The target is an SCP2 domain-containing protein.

Target sequence: MLEILLTMQQRLDASPHLLRLGKLFCETVLIEVEDRSFYLQFRDGHLVSITPGPSAKTPWRFALRTDKAALAAFWEPVPKPGFHDIFGLVKIGRGRIDGDILALVKNLRFFKEFMALGRPAAGGEKPA

Starting nanobody sequence: QVQLVESGGGLVQAGGSLRLSCAASGRTSEILEVGWFRQAPGKEREIVGAIQWVGDKTYYADSVRGRVTISRDYAQNTVYLQMNSLKPEDTAVYYCAAAEQIIVGPYISPSWMDYWGQGTQVTVSS

Folding the sequences together gives this model.
């Protein structure tokens, strides 16, 4: 889990368009996967720190709670129907969003695209 | 509680090399990043570089980039700072610090660190 989050941080830094999209995003997000949790601190669209939980001292704005299998399916190179969109996990009963929903909605596309950075490229795909 | 002990400091001529060691002991299983900092007389403590415990990714401050290398010995639970092409302005007390979180390189500062060593003096003569 931590290794994937570090990869996502690196890919975010390599994505000028995504950094611009998240320029006003300065929140701490809790990602909870069964018994494991991670606090992701963002500053102006950059992921500046990752803290393993539990941590009663770490405030968060909103949380995404899911299970290992659902998140793994979401991160597959070609996800199955229902697993292609991180918010689709909520629709199929495999995810939950807690906290300040308005903060999430204001930054929906940024967070959606950030979460998808955990996917490896599909086999044989080359960027133009 | 984590204890950090630096060693390897001393007097060296400009252009020379020095390797500092940071031995970690105690409850080290929660450490996710180790950083090297330095403080020259009359100046604030500043980052030199750091190594992430996952994947061994390193970060170096611009003032030392290309002249230093951070590495670790997993068996001895030790982090090294290899310094080459030393300059008189590298004269400082060098500190090892550890954090129970990952801090992305450019954002690393003393305030993120949970544990500190006592420091080791490095003096570079002209």
């Amino acid at each position: 889990m931590l290794e994937i989050l570090l990869t996502m941080q690196q890919r975010l830094d390599a994505s000028p368009h995504l950094l611009r999209l998240g320029k006003l995003f300065c929140e701490t997000v809790l990602i909870e996967v069964e018994d494991r949790s991670f606090y992701l601190q963002f500053r102006d669209g950059h992921l500046v720190s990752i803290t393993p939980g539990p941590s009663a001292k770490t405030p968060w704005r909103f949380a995404l709670r899911t299970d290992k299998a659902a998140l793994a399916a979401f991160w597959e190179p070609v996800p199955k129907p229902g697993f292609h969109d991180i918010f689709g996990l909520v629709k199929i009963g495999r995810g939950r969003i807690d906290g300040d929903i308005l903060a999430l909605v204001k930054n929906l596309r940024f967070f959606k695209e950030f979460m998808a950075l955990g996917r490896p490229a599909a086999g044989g795909e080359k960027p133009a | 509680q984590v204890q950090l002990v630096e060693s390897g400091g001393g007097l060296v001529q400009a252009g020379g090399s020095l390797r500092l060691s940071c031995a970690a002991s105690g409850r080290t299983s929660e450490i996710l990043e180790v950083g090297w900092f330095r403080q020259a007389p009359g100046k604030e403590r500043e980052i030199v570089g750091a190594i992430q415990w996952v994947g061994d990714k390193t970060y170096y401050a611009d003032s030392v980039r290309g002249r230093v290398t951070i590495s670790r010995d997993y068996a001895q639970n030790t982090v090294y700072l290899q310094m080459n092409s030393l300059k008189p302005e590298d004269t400082a007390v060098y500190y090892c610090a550890a954090a129970e979180q990952i801090i992305v390189g450019p954002y690393i500062s003393p305030s993120w660190m949970d544990y500190w060593g006592q420091g080791t003096q490095v003096t570079v003569s002209s």

All structures and effects on binding described here were predicted by computer, not measured in a laboratory.

The first mutant, p.Leu32Phe+p.Gln52Met (numbered sequentially along the chain), was predicted to grip the target far less firmly than the starting nanobody. In CDR1, Phe32 lay against target Leu2 and Pro52 as leucine had. In CDR2, Met52 pressed on target Leu6, which glutamine had only grazed. Binder Ile102 gained contact with target Leu2, while binder Val54 lost target Glu3. These modest shifts did not explain so large a drop. The starting sequence remained the working design.

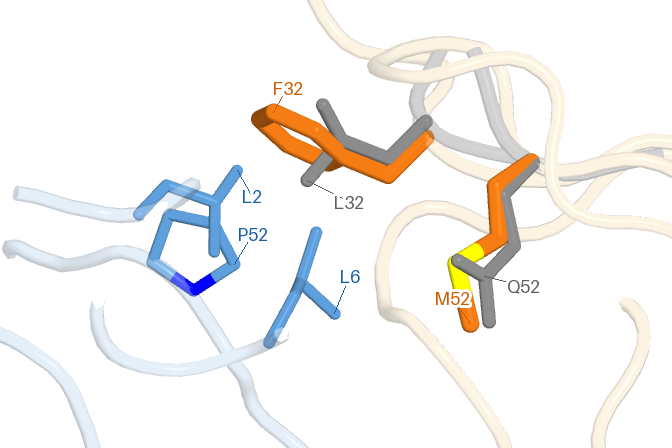
Mutations p.Leu32Phe+p.Gln52Met, with old side chains in gray, new ones in orange and target Leu2, Leu6 and Pro52 in blue. These views use one predicted model apiece and draw its polar contacts as dashes; only those that persist from model to model count as bonds in the text.

With p.Val54Ala+p.Glu100Ile, the modelled complex was much less stable. Val54 in CDR2 had rested on Glu3 and Leu6 of the target helix, whereas alanine made no lasting contact, and binder Leu32 lost target Leu2. Binder position 100 stayed peripheral. Lost helix packing was a plausible cause, though the mutations were not separated, and both were dropped.

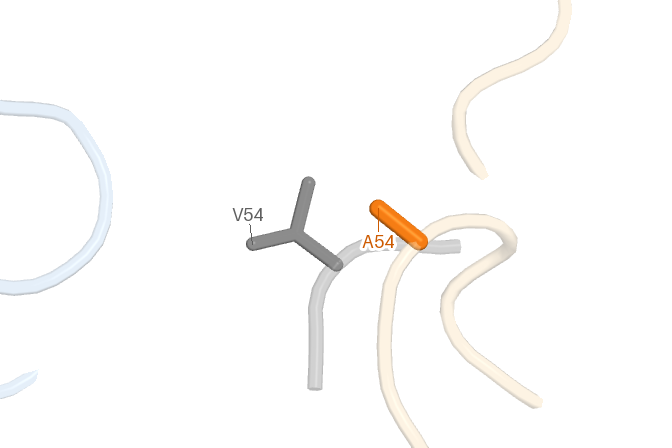
Mutation p.Val54Ala, with the old binder laid onto the new pose and no target residue near enough to draw.

The mutation p.Lys57Arg probably left the nanobody binding about as tightly, according to the prediction. The CDR2 lysine had skimmed target Gln9 and Gln10, and the longer arginine settled against Gln10. The added contact brought no evident benefit, so lysine stayed.

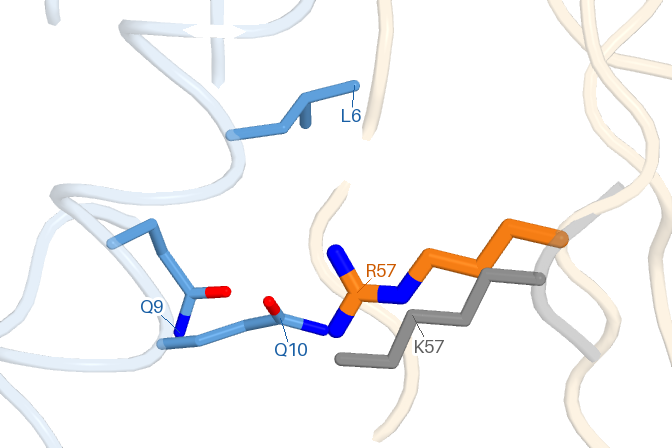
Mutation p.Lys57Arg beside target Leu6, Gln9 and Gln10.

For p.Ile103Val+p.Val104Thr, binding was expected to be weaker than the working design's. In CDR3, position 103 remained marginal. Val104 had touched target Gln9 and Val48 and shared a backbone hydrogen bond with Val48. Threonine kept the Val48 contacts and added hydrogen bonds to the backbone of target Leu47 and Val48, but lost Gln9, while binder Lys57 gained target Gln10. The new bonds may not have repaid the cost of stripping water from a hydroxyl. Neither mutation was kept.

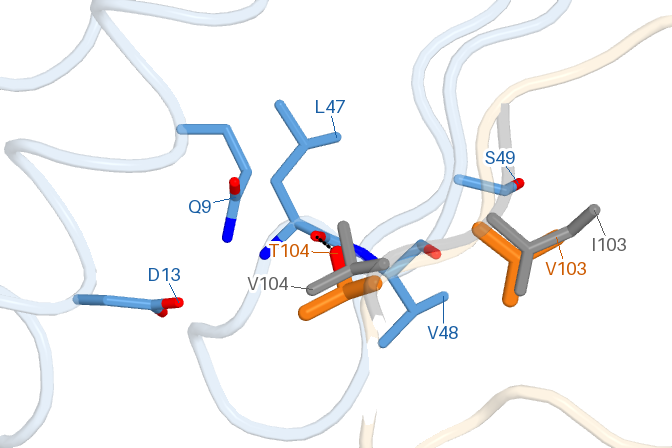
Mutations p.Ile103Val+p.Val104Thr with target Gln9, Asp13, Leu47, Val48 and Ser49.

With p.Ile102Val+p.Val104Phe, predicted binding went up. In CDR3, Val102 preserved isoleucine's contact with target Leu6 and its backbone hydrogen bond to target Ile50. Phe104 also kept its backbone bond, and reached beyond target Gln9 and Val48 to Leu6, Leu47, Ser49 and Ile50. The ring seemed to fill nonpolar space between the target's helix and strand, although its contribution was not isolated. This mutant became the working design.

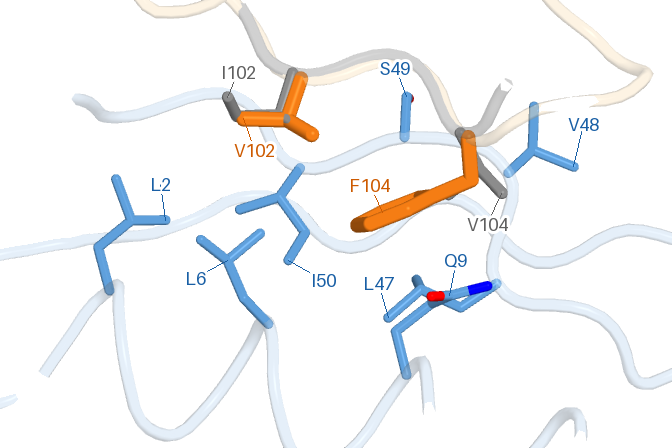
Mutations p.Ile102Val+p.Val104Phe with target Leu2, Leu6, Gln9 and Leu47 through Ile50.

Once p.Ile103Val was introduced alone, computed affinity was essentially unchanged. Either side chain only brushed target Val48 and Ser49, and isoleucine was retained. This suggested that threonine had caused the earlier loss with p.Ile103Val+p.Val104Thr, though the surrounding sequence now differed.

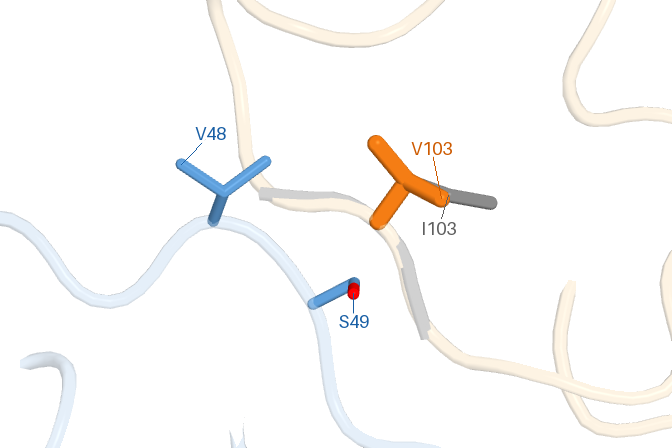
Mutation p.Ile103Val next to target Val48 and Ser49.

The pair p.Val102Tyr+p.Phe104Trp yielded a binder predicted to hold the target far less firmly than the working design. Both backbone bonds survived, Tyr102 added target Leu2, and binder Gln101 gained a hydrogen bond to target Ser49. However, Trp104 traded target Leu6, Leu47, Ser49 and Ile50 for Asp13 and His46, and binder Tyr107 lost target His46. The larger rings may have been too bulky to seat together between helix and strand, and they were discarded.

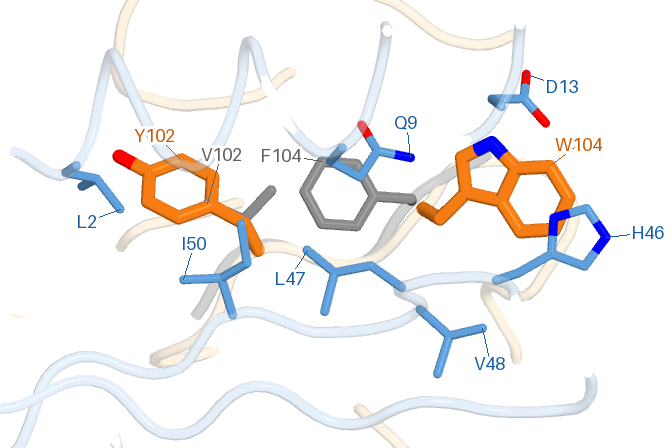
Mutations p.Val102Tyr+p.Phe104Trp with target residues including Leu2, Gln9, Asp13 and His46.

When the binder acquired p.Leu32Val+p.Val102Thr, the complex was predicted to be far less stable. Binder Leu32 had contacted target Leu2 and Pro52, and binder Val102 had met target Leu6 and Ile50. The mutant could not be placed reliably on the target, so its contacts offered no explanation. Shortening one nonpolar side chain and making another polar may have weakened both patches. The working design stood.

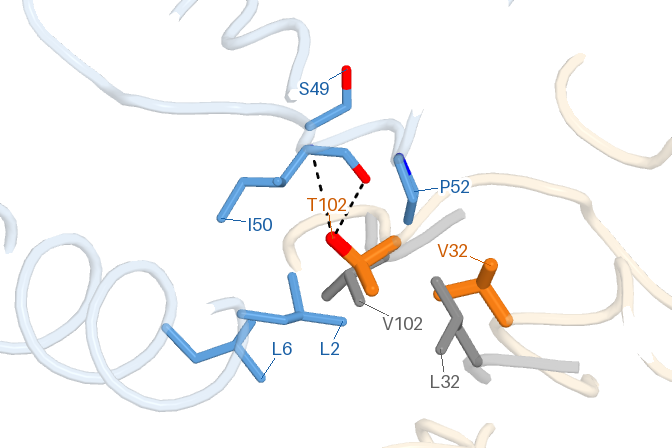
Mutations p.Leu32Val+p.Val102Thr with target Leu2, Leu6, Ser49, Ile50 and Pro52.

In the prediction, p.Asp56Gly+p.Gln101His left the nanobody binding less tightly. Position 56 in CDR2 had no consistent target contact in either form. In CDR3, His101 still leaned on target Thr51 but lacked glutamine's hydrogen bond to it. That loss was a likely contributor, although glycine could also have loosened CDR2. The pair was set aside.

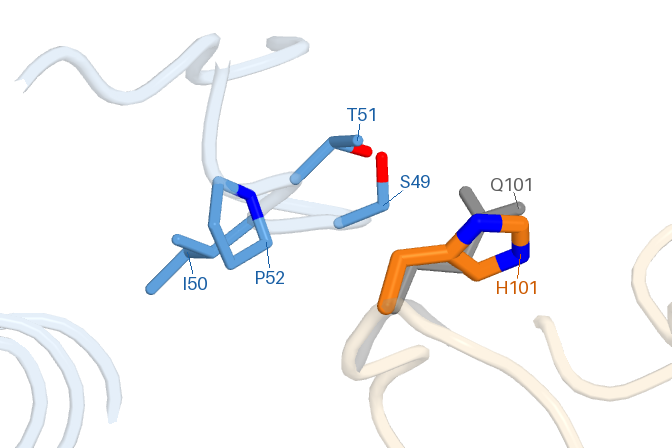
Mutation p.Gln101His alongside target Ser49, Ile50, Thr51 and Pro52.

For p.Glu33Gln+p.Gln52Ile, binding was expected to be stronger than the working design's. Ile52 sat against target Leu6, which glutamine had scarcely reached, plausibly giving that leucine a better nonpolar partner. Position 33 in CDR1 made no stable target contact before or after, but removing its charge could have helped indirectly. Both mutations were carried forward.

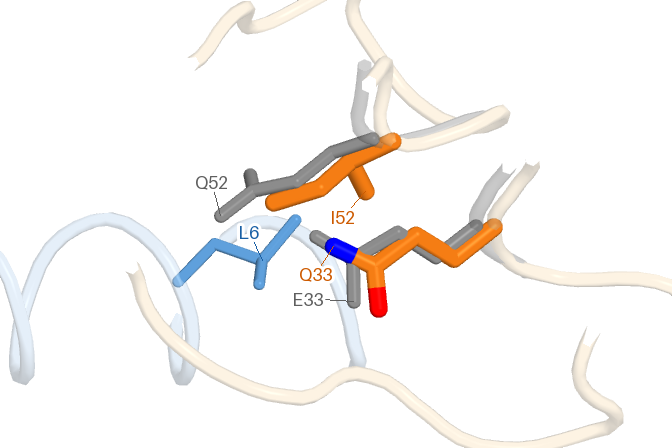
Mutations p.Glu33Gln+p.Gln52Ile with target Leu6.

With p.Trp112Arg, computed binding rose. The CDR3 tryptophan had lain on target Val48 and Ser49, whereas arginine formed a hydrogen bond with target Gln41. It also came near the positively charged target Arg43, which would ordinarily be unfavorable. The polar interaction may have outweighed both that repulsion and the lost packing. Arg112 joined the working design.

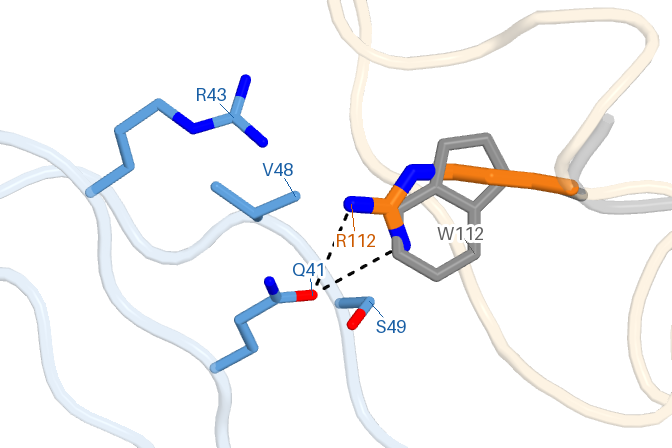
Mutation p.Trp112Arg with target Gln41, Arg43, Val48 and Ser49.

Once p.Val54Ile+p.Phe104Ala was in the sequence, predicted affinity was much lower. Ala104 touched target Val48 and kept the backbone bond, but gave up the ring's contacts across helix and strand. Ile54 only grazed target Leu2 and Glu3, where valine had fitted against both and Leu6. Binder Gln101 also lost its hydrogen bond to target Thr51. Poorer packing at both mutated sites probably contributed, and neither change was adopted.

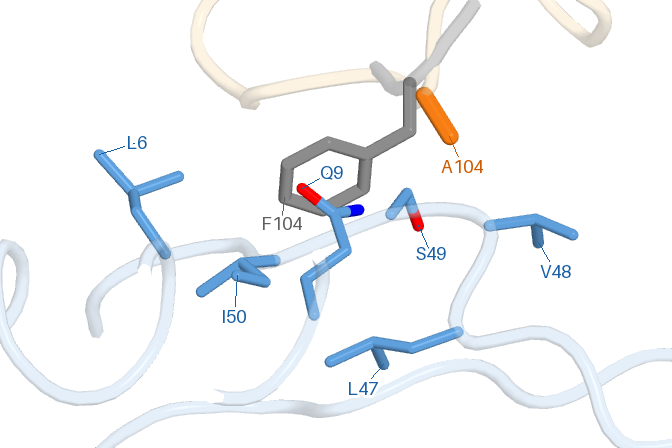
Mutation p.Phe104Ala with target Leu6, Gln9 and Leu47 through Ile50.

On its own, p.Leu32Phe gave a binder modelled to grip about as firmly as the working design. The ring met the same target residues, Leu2 and Pro52, and leucine was kept. This cast suspicion on Met52, or its combination with Phe32, in the first mutant, although the binder had changed since then.

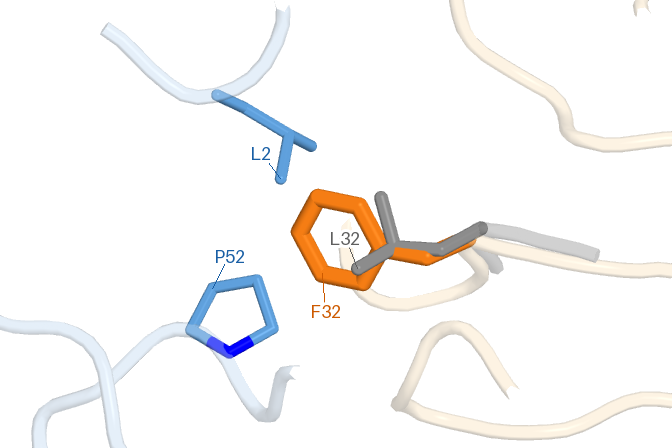
Mutation p.Leu32Phe beside target Leu2 and Pro52.

After the binder acquired p.Leu32Met+p.Phe104Tyr, the modelled complex was far less stable. Tyr104 left target Leu6, Leu47, Ser49 and Ile50 to lie along Gln9, Gln10 and Asp13, hydrogen bonding to the last. Met32 lost target Leu2, and binder Val54 lost its hold on the helix, although binder Tyr107 gained a hydrogen bond to target His46. The added hydroxyl may have drawn the ring toward polar partners at the expense of packing. The mutant was not retained.

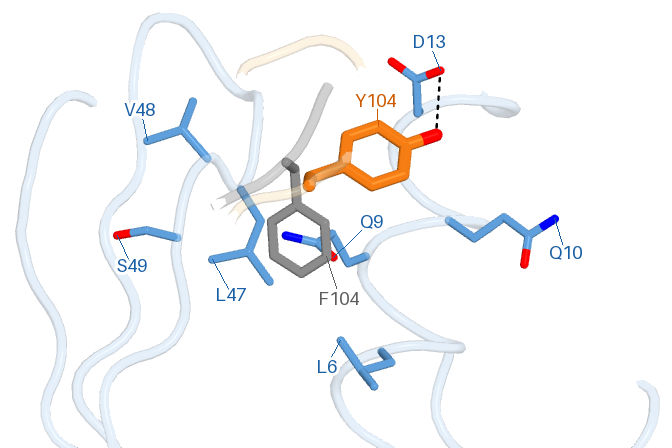
Mutation p.Phe104Tyr with target residues including Leu6, Gln9, Gln10 and Asp13.

The pair p.Val102Ala+p.Phe104Tyr was predicted to leave the nanobody binding much less tightly. Ala102 kept the backbone bond to target Ile50, by then valine's only steady contact. Tyr104 hydrogen bonded to target Asp13 and His46 but again abandoned Leu6, Leu47, Ser49 and Ile50. Binder Val54 lost target Leu2, and binder Gln101 lost its bond to target Thr51. The recurring displacement implicated tyrosine, though it was never tested alone, and the working design was unchanged.

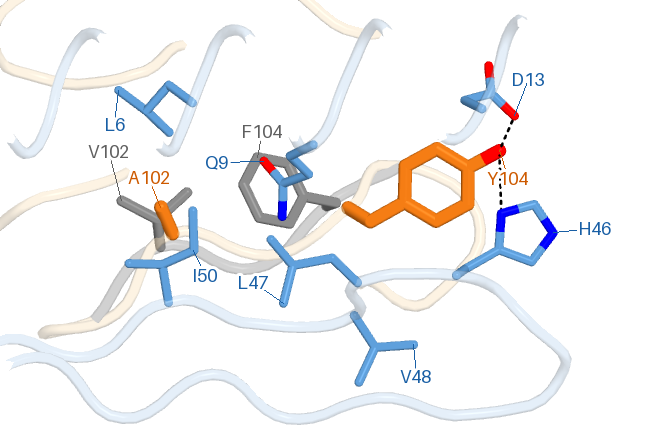
Mutations p.Val102Ala+p.Phe104Tyr with target residues including Leu6, Asp13, His46 and Ile50.

The best design overall carried p.Glu33Gln+p.Gln52Ile+p.Ile102Val+p.Val104Phe+p.Trp112Arg. It was predicted to bind far more strongly than the starting nanobody, with a confidently modelled interface.

Final sequence: QVQLVESGGGLVQAGGSLRLSCAASGRTSEILQVGWFRQAPGKEREIVGAIIWVGDKTYYADSVRGRVTISRDYAQNTVYLQMNSLKPEDTAVYYCAAAEQVIFGPYISPSRMDYWGQGTQVTVSS

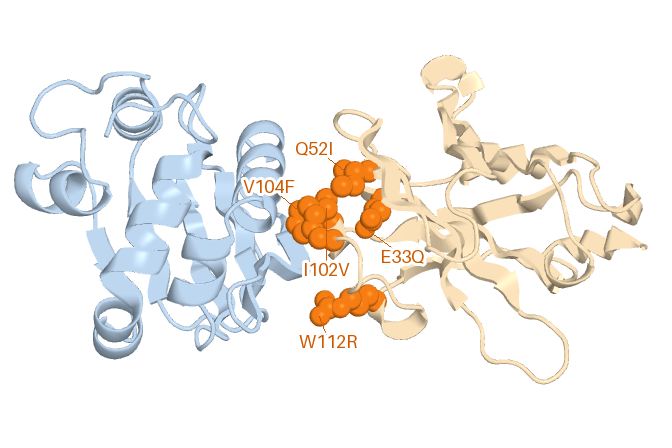
The whole final complex, with the target pale blue, the binder pale orange and side chains that differ from the start as orange spheres.

Against this target, the predictions favored a CDR3 whose backbone paired with the target strand, binder position 102 with Ile50 and 104 with Val48. The preferred combination was a compact valine at 102 and phenylalanine at 104, its ring bridging the strand and target Leu6 and Gln9. Nonpolar binder side chains covered the neighboring surface: leucine or phenylalanine at 32 against target Leu2 and Pro52, isoleucine at 52 (introduced with Gln33) against Leu6, and valine at 54 along the helix. Polar residues suited the strand side, with binder Gln101 bonding to target Ser49 and Thr51, and binder Arg112 to target Gln41, while binder Tyr107 covered target Arg43, His46 and Val48.

The predictions disfavored mutants that made binder position 104 tiny, hydroxyl-bearing or bulkier than phenylalanine, that replaced Val54 or Gln101, or that put methionine at 52 or tyrosine, threonine or alanine at 102. Those warnings all came from paired mutations, so individual blame remained uncertain. Across them, extra hydrogen bonds did not appear to compensate for lost nonpolar packing between the target's helix and strand.